The starting design is a nanobody directed at the relaxosome protein TraY from Rahnella. Residues are numbered sequentially along each chain, without an antibody numbering scheme.

Target: MKKKEVRLIVELPMFYDKFLSESSERSFRTKAKEASIRLQDHLNNSLNSIVPDIKKPGVMITLTVGIPMDFNKKLSICAIINAREKSKEASLRIQDHLSRFSGIASIGRRIN

Starting design: EVQLVESGGGLVQAGGSLRLSCVASGITLDDNVLAWYRQPPGNERDWVATILDDIKYYADSVKGRFTVSRDNAKNTLYLQMNSLEPEDTATYYCWDDDASIWGQGTLVTVSS

Modelled complex:
């Protein structure tokens, strides 16, 4: 049975685009897939954690990020608890992950 | 045709209890991320509780006093409210995150 994915439009400050690009090159993934695995990893470890809304000045980039339905439900819960839109919650979690880890091999296997 | 309808609101004295119901038609609530919100008079809508399957989350202000539950056979979401305080006075709304729909609300007034 094919796993259903949900696609999200995520805006990131340009500041993070360099980190995401470098990380995706090292892992041989597209930027969208790199962001997806980082979001999934973040949701597995920080479901109930408050993710701070640290605003970065500058230009925004846009990504379309796909995640499995079970992670989309986790994202929904987090967005509800934190009183944010889901796309914003996803964006902040990707930003937090990029700021803390240089890479990721797989969900649960971060690289510092 | 798709509707969520809340009921069970009313006037109750402080320390009392009420049970709210949210009945869905045109959709099933099964496996959905469901939530209760409330809007106090003249204030913003605040999150109260969320349920996915048998996992439940509560705002700090209601922990230990309110219980969210669901009955999939009746396609109904419940909120049991105990030890009610005047600060619980609000219009209570149910939310189905998967369907992105709100109910029309039911008014709860807690008198001192």
């Amino acid at each position: 049975m094919k796993k259903k994915e949900v696609r999200l439009i995520v805006e990131l400050p340009m500041f993070y685009d360099k980190f995401l690009s470098e990380s995706s090159e090292r892992s041989f993934r597209t930027k969208a897939k790199e962001a997806s695995i980082r979001l999934q990893d973040h949701l597995n470890n920080s479901l109930n954690s408050i993710v701070p809304d640290i605003k970065k000045p500058g230009v925004m980039i846009t990504l379309t990020v796909g995640i499995p339905m079970d992670f989309n439900k986790k994202l929904s819960i987090c967005a509800i608890i934190n009183a944010r839109e889901k796309s914003k919650e996803a964006s902040l979690r990707i930003q937090d992950h990029l700021s803390r880890f240089s890479g990721i091999a797989s969900i649960g296997r971060r690289i510092n | 045709e798709v509707q969520l309808v809340e009921s069970g609101g009313g006037l109750v004295q402080a320390g009392g209890s009420l049970r709210l119901s949210c009945v869905a038609s045109g959709i099933t609530l099964d496996d959905n991320v469901l939530a209760w919100y409330r809007q106090p008079p003249g204030n913003e809508r605040d999150w109260v509780a969320t349920i996915l399957d048998d996992i439940k989350y509560y705002a700090d202000s209601v922990k230990g006093r309110f219980t969210v539950s669901r009955d999939n056979a009746k396609n109904t979401l419940y909120l049991q409210m105990n030890s009610l305080e005047p600060e619980d006075t609000a219009t209570y709304y149910c939310w189905d995150d998967d369907a992105s729909i709100w109910g029309q609300g039911t008014l709860v007034t807690v008198s001192s």

All structures and binding changes here come from a computational model; none is measured.

The nanobody sits against a helical face of the target. Its V33 in CDR1 touches target K73, S76 and I77, while in CDR2, L52 meets K73 and I77, and Y57 meets I77 and I81. Framework W47 covers target I80 and I81. In CDR3, D97 hydrogen-bonds to target S76 and touches I80. Target K73 also forms a salt bridge with binder D98 and a hydrogen bond with the backbone of binder D31.

In the first round, does predicted binding go down after D31G/L52W/I55L/D97N?

Result: No, it goes up, and this becomes the running best. G31 keeps the backbone bond to target K73, which needs no side chain. W52 and N97 keep their predecessors' partners, and L55, like isoleucine, makes no steady contact. Binder T50 gains target I77, while V33 loses S76. Tryptophan's broader surface may help, but four simultaneous mutations leave the credit unassigned.

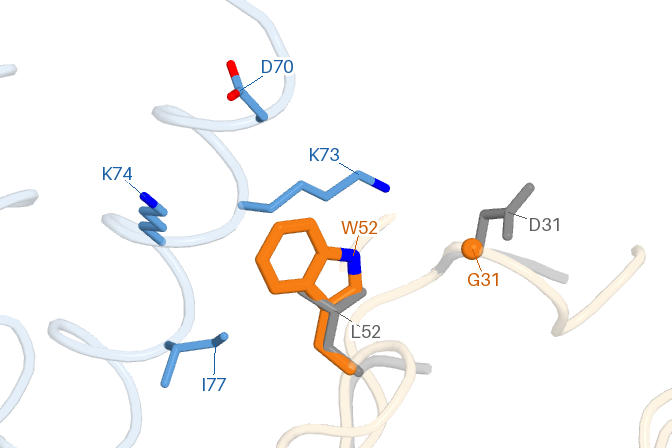
L52W and D31G near target D70, K73, K74 and I77, with old side chains gray, new ones orange and target residues blue. These views use one predicted model apiece and draw its polar contacts as dashes; the text follows the consensus of the predictions, so the two can differ.

Might G31T/T50S/Y57V/D98T be expected to bind more poorly?

Result: Yes, far poorer binding is expected, and the model cannot place the binder reliably. Threonine lacks the charge D98 offered target K73, and positions 50 and 57 both shrink beside target I77. Any of these could contribute.

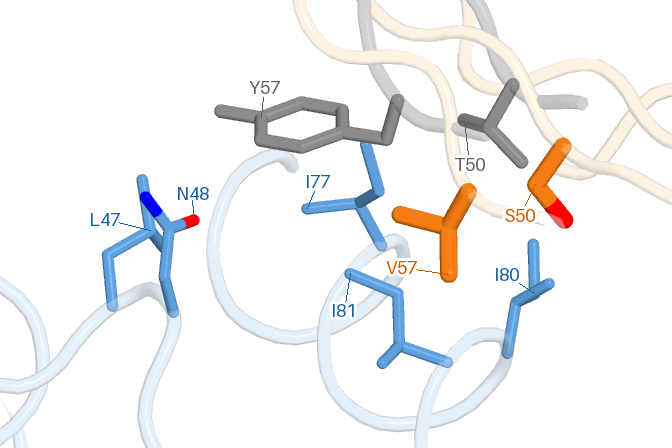
Y57V and T50S beside target N48, I77, I80 and I81.

Is predicted binding enhanced by T50P?

Result: Yes, and the mutation is carried forward. Threonine touched only target I77; proline reaches I80 too, its nonpolar ring plausibly suiting the two isoleucines better than a hydroxyl does. Elsewhere, binder V33 regains target S76, W52 adds K74, and W47 hydrogen-bonds to the backbone of I81.

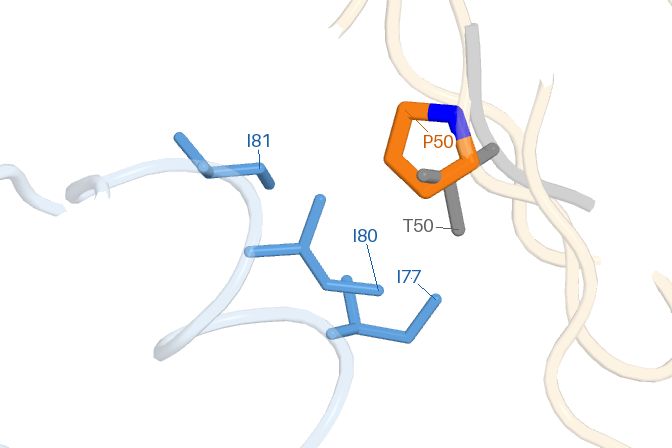
T50P beside target I77, I80 and I81.

After G31F/I51V/Y57F/D98Q, does modelled binding fall?

Result: Yes, steeply, with no dependable pose. Phenylalanine lacks the hydroxyl of Y57, which in the running best hydrogen-bonds to target N48. Neutral glutamine cannot reproduce the salt bridge to target K73, and position 31 becomes bulky. Their separate costs are unknown.

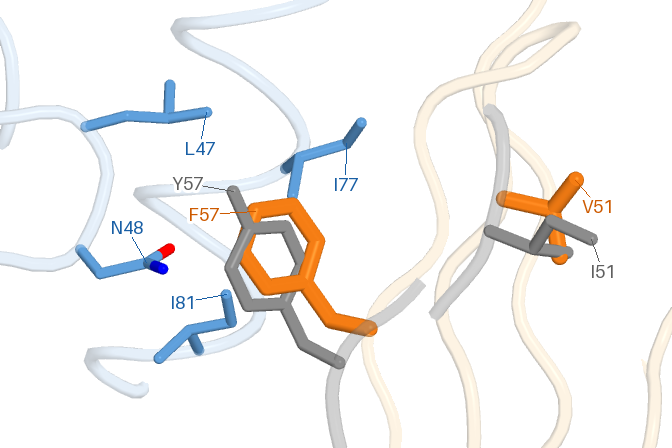
Y57F and I51V near target L47, N48, I77 and I81.

Might we expect Y57E to bind more poorly?

Result: No, predicted binding is similar, and the running best stays. Glutamate gives up target I77 but still touches N48 and I81 and hydrogen-bonds to N48. An aromatic ring therefore seems dispensable where this polar loop residue meets the helix.

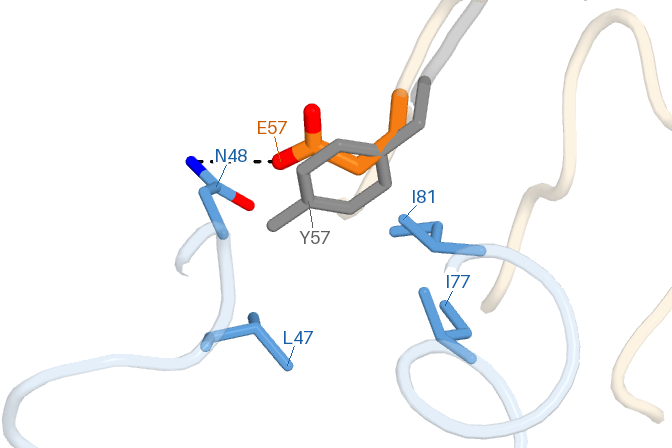
Y57E beside target L47, N48, I77 and I81.

Does V33P/D98G enhance computed binding?

Result: No, it is greatly diminished, and the binder's placement is uncertain. Glycine removes the acid facing target K73. Proline constrains the backbone where valine lay against target K73, S76 and I77, and might distort CDR1.

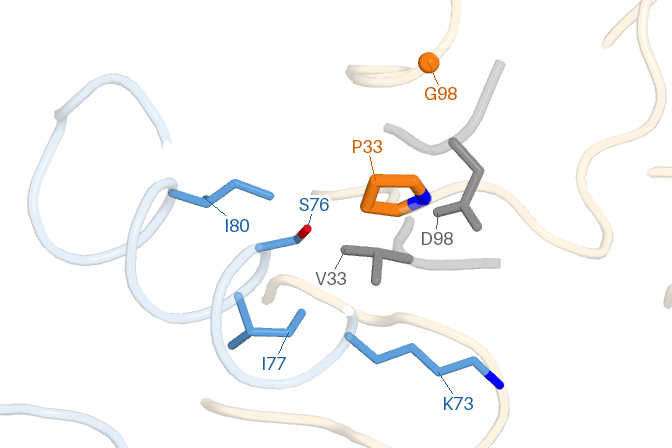
V33P and D98G near target K73, S76, I77 and I80.

With V33L/P50T, does predicted binding go down?

Result: Yes, sharply. L33 trades target K73 for I80, and T50 only grazes the I77 and I80 that proline pressed against. Binder W47 loses its hydrogen bond to target I81, and W52 loses D70 and K74. The pair appears to disturb the fit well beyond the mutated positions.

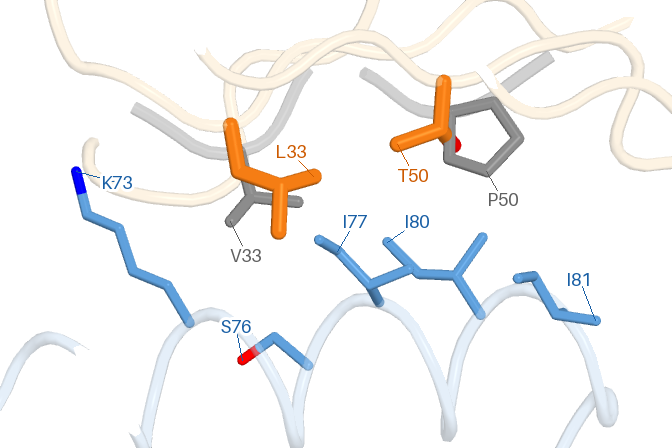
V33L and P50T beside target K73, S76, I77, I80 and I81.

Might W52Y be expected to weaken binding?

Result: No, the prediction is about level, so tryptophan stays. Tyrosine keeps target K73, K74 and I77, and replaces packing against D70 with a hydrogen bond. Binder L55 and D98 gain contact with target K74 and K73 respectively, but binder D53 comes close to the like-charged D70. Gains and costs may cancel.

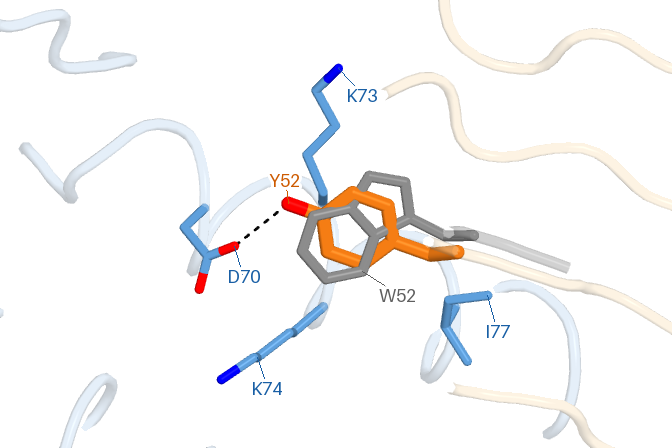
W52Y beside target D70, K73, K74 and I77.

Is modelled binding enhanced by N32D/P50T/W52Y/Y57F?

Result: No, it is diminished. Position 32 still only brushes target K73. T50 loses target I80, Y52 lacks tryptophan's contacts with D70 and K74, and F57 keeps its packing without the bond to N48. Binder V33 loses target S76, and W47 its bond to I81. Reversing the helpful proline mutation is a reasonable suspect, though it is not isolated here.

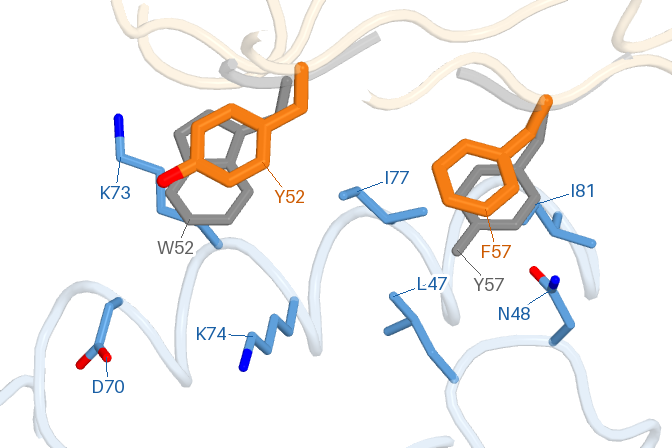
Y57F and W52Y near target N48, D70, K73, K74, I77 and I81.

After D98R, does predicted binding drop?

Result: Yes, drastically, and no reliable pose emerges. This single mutation puts a positive charge where aspartate paired with target K73, probably turning attraction into repulsion.

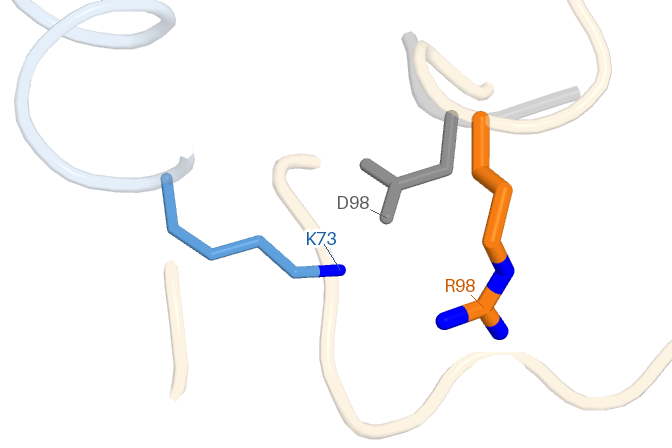
D98R near target K73, with the variant laid onto the earlier design's pose.

Might I51V be expected to bind less well?

Result: No, binding should be similar, and the mutation is not kept. Both side chains merely skim target I77, so one carbon fewer plausibly matters little. Binder Y57 gains target L47, while P50 loses I77.

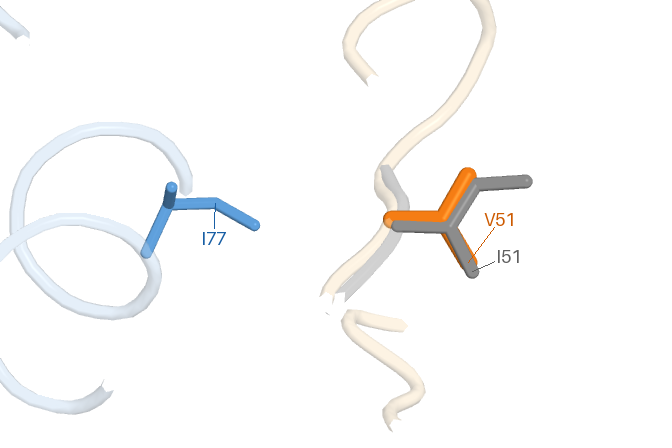
I51V near target I77.

Does G31S/V33T/Y57G/D98E improve predicted binding?

Result: No, it falls heavily, leaving no trustworthy pose. Threonine adds polarity beside target I77, and glycine strips away the side chain that spanned target N48, I77 and I81. Glutamate preserves the charge at 98 with a longer reach, but this combination cannot tell us whether it would serve alone.

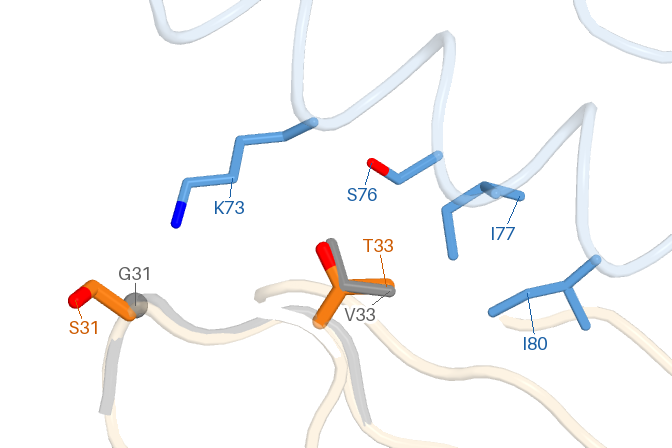
V33T and G31S near target K73, S76, I77 and I80, overlaid on the earlier design's pose.

Following I51Y/W52Q/L55D/Y57T, does computed binding go down?

Result: Yes, a long way, and the model settles on no convincing arrangement. Both aromatic side chains that touched target I77 become smaller and polar, a charge replaces the leucine near target L47, and position 51 grows. Lost nonpolar coverage is a plausible cause.

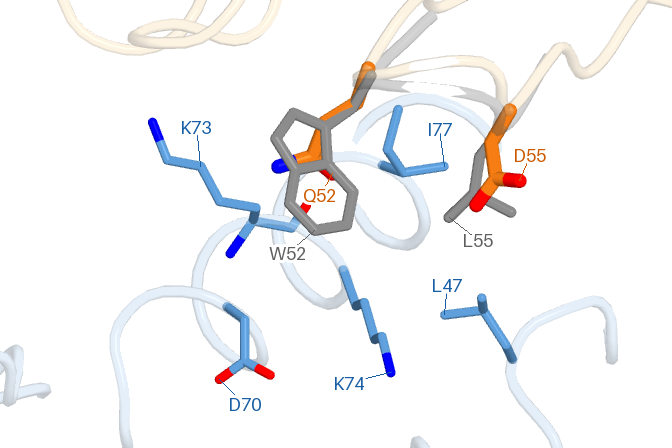
W52Q and L55D near target L47, D70, K73, K74 and I77, overlaid on the earlier design's pose.

Might D53E/Y57M be expected to bind more poorly?

Result: No, it should bind better, and it becomes the running best. Methionine gives up the hydrogen bond to target N48 but touches L47 as well as N48, I77 and I81. Binder P50 adds target I81, and L55 adds I77. Neither acid at 53 makes steady contact. A flexible, nonpolar chain may fit this patch well, although the two mutations are not tested apart.

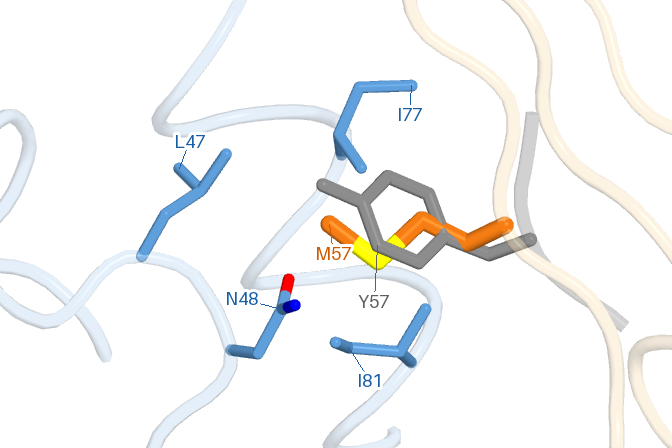
Y57M beside target L47, N48, I77 and I81.

Is predicted binding enhanced by D98Y?

Result: No, it is much diminished. Tyrosine finds no steady partner, the salt bridge disappears and the pose shifts. Binder G31 loses its bond to target K73, and V33 loses K73 and S76. Binder E53 now pairs with K73, L55 touches it, and W47 reaches target N48, without making up the loss. D98 seems to hold the nanobody in register.

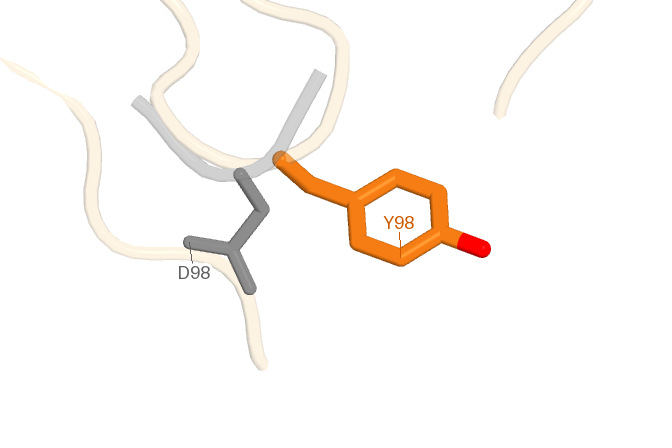
D98Y, with the old binder laid onto the new pose and no target residue close enough to draw.

After V33D/I51M, does modelled binding decline?

Result: Yes, severely, with no credible pose. Position 51 had little contact, whereas V33 lay directly on the target helix. Although target K73 is nearby, burying an acid against I77 is probably costly; methionine may also contribute.

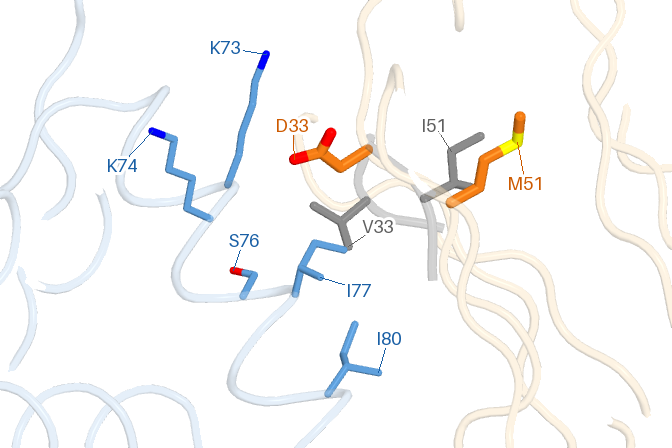
V33D and I51M near target K73, S76, I77 and I80.

Might we expect poorer binding from G31Q/A35G/I51E/M57I?

Result: Yes, far poorer in the model, which cannot position the binder with confidence. Branched isoleucine may not follow methionine's path between target L47 and I81. Positions 35 and 51 only grazed target I80 and I77, so contacts say little about their part.

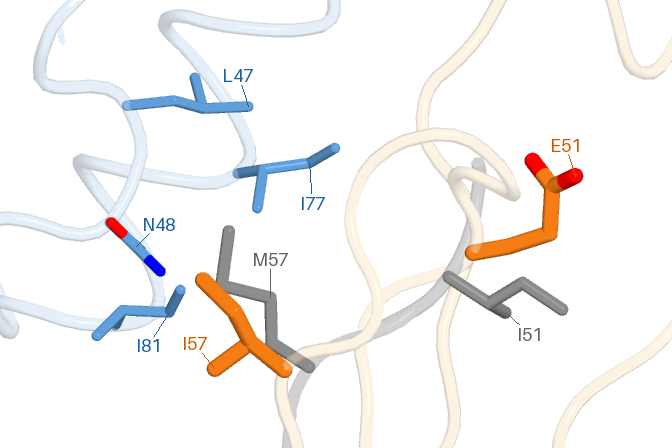
M57I and I51E near target L47, N48, I77 and I81.

Does G31W/A35L/P50Y/D98Y enhance predicted binding?

Result: No, it is greatly reduced, and the pose is unresolved. D98Y was already very costly alone. The other three mutations add bulk, which may crowd the interface, particularly where proline nestled against target I77, I80 and I81.

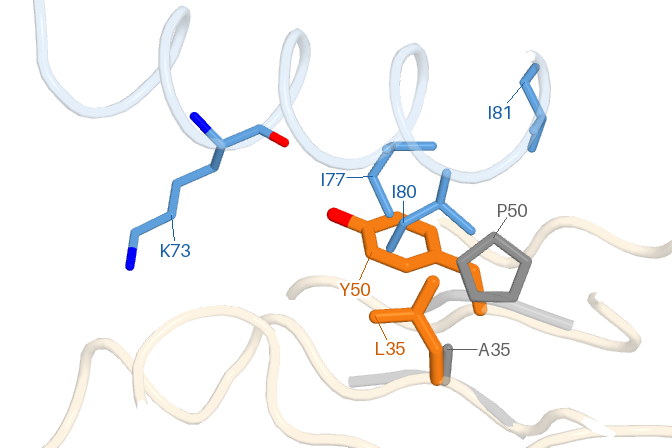
P50Y and A35L near target K73, I77, I80 and I81, overlaid on the earlier design's pose.

With W52M, does predicted binding go down?

Result: Yes, markedly. Methionine keeps target K73 and I77 but misses D70 and K74. Binder V33 also loses target I77, P50 loses I81, and M57 loses L47. Since tyrosine was tolerated, a broad ring here appears to support the surrounding fit.

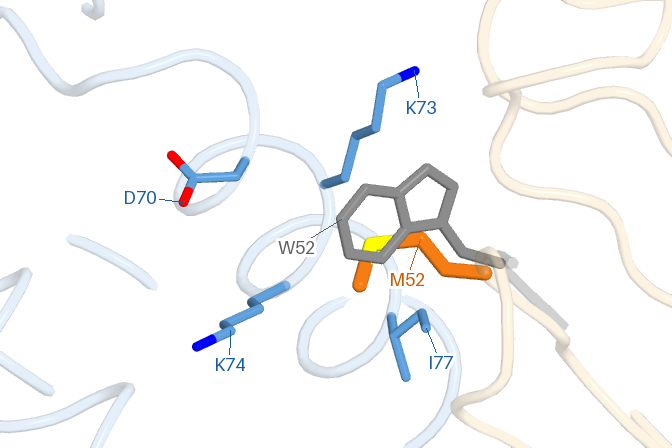
W52M beside target D70, K73, K74 and I77.

The overall best comes from round 14 and carries D31G/T50P/L52W/D53E/I55L/Y57M/D97N. It is predicted to bind far better than the start, with a confidently modelled interface.

Final design: EVQLVESGGGLVQAGGSLRLSCVASGITLDGNVLAWYRQPPGNERDWVAPIWEDLKMYADSVKGRFTVSRDNAKNTLYLQMNSLEPEDTATYYCWDNDASIWGQGTLVTVSS

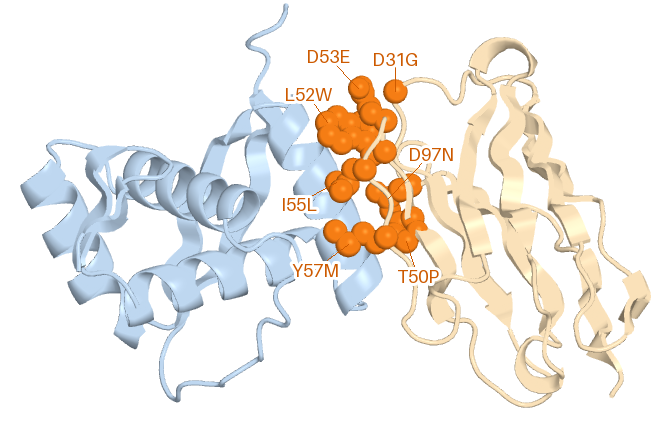
The final complex, with the target pale blue, the binder pale orange and side chains that differ from the start as orange spheres.

So what does this target want from a binder? The predictions favor an acid facing target K73, supplied by binder D98, alongside a backbone hydrogen bond from position 31. They favor close, nonpolar cover for target I77, I80 and I81, with compact V33 and P50 next to framework W47. At binder position 52 they favor an aromatic ring, tryptophan or tyrosine, spanning target D70, K73, K74 and I77. Position 57 is more permissive: tyrosine and glutamate fare alike, and the best design uses methionine to reach target L47, N48, I77 and I81.

The clearest things to avoid are replacing the charge at 98 with arginine or tyrosine and swapping the ring at 52 for methionine. Changing V33 or replacing P50 also accompanies poorer predicted binding every time, though always alongside other mutations.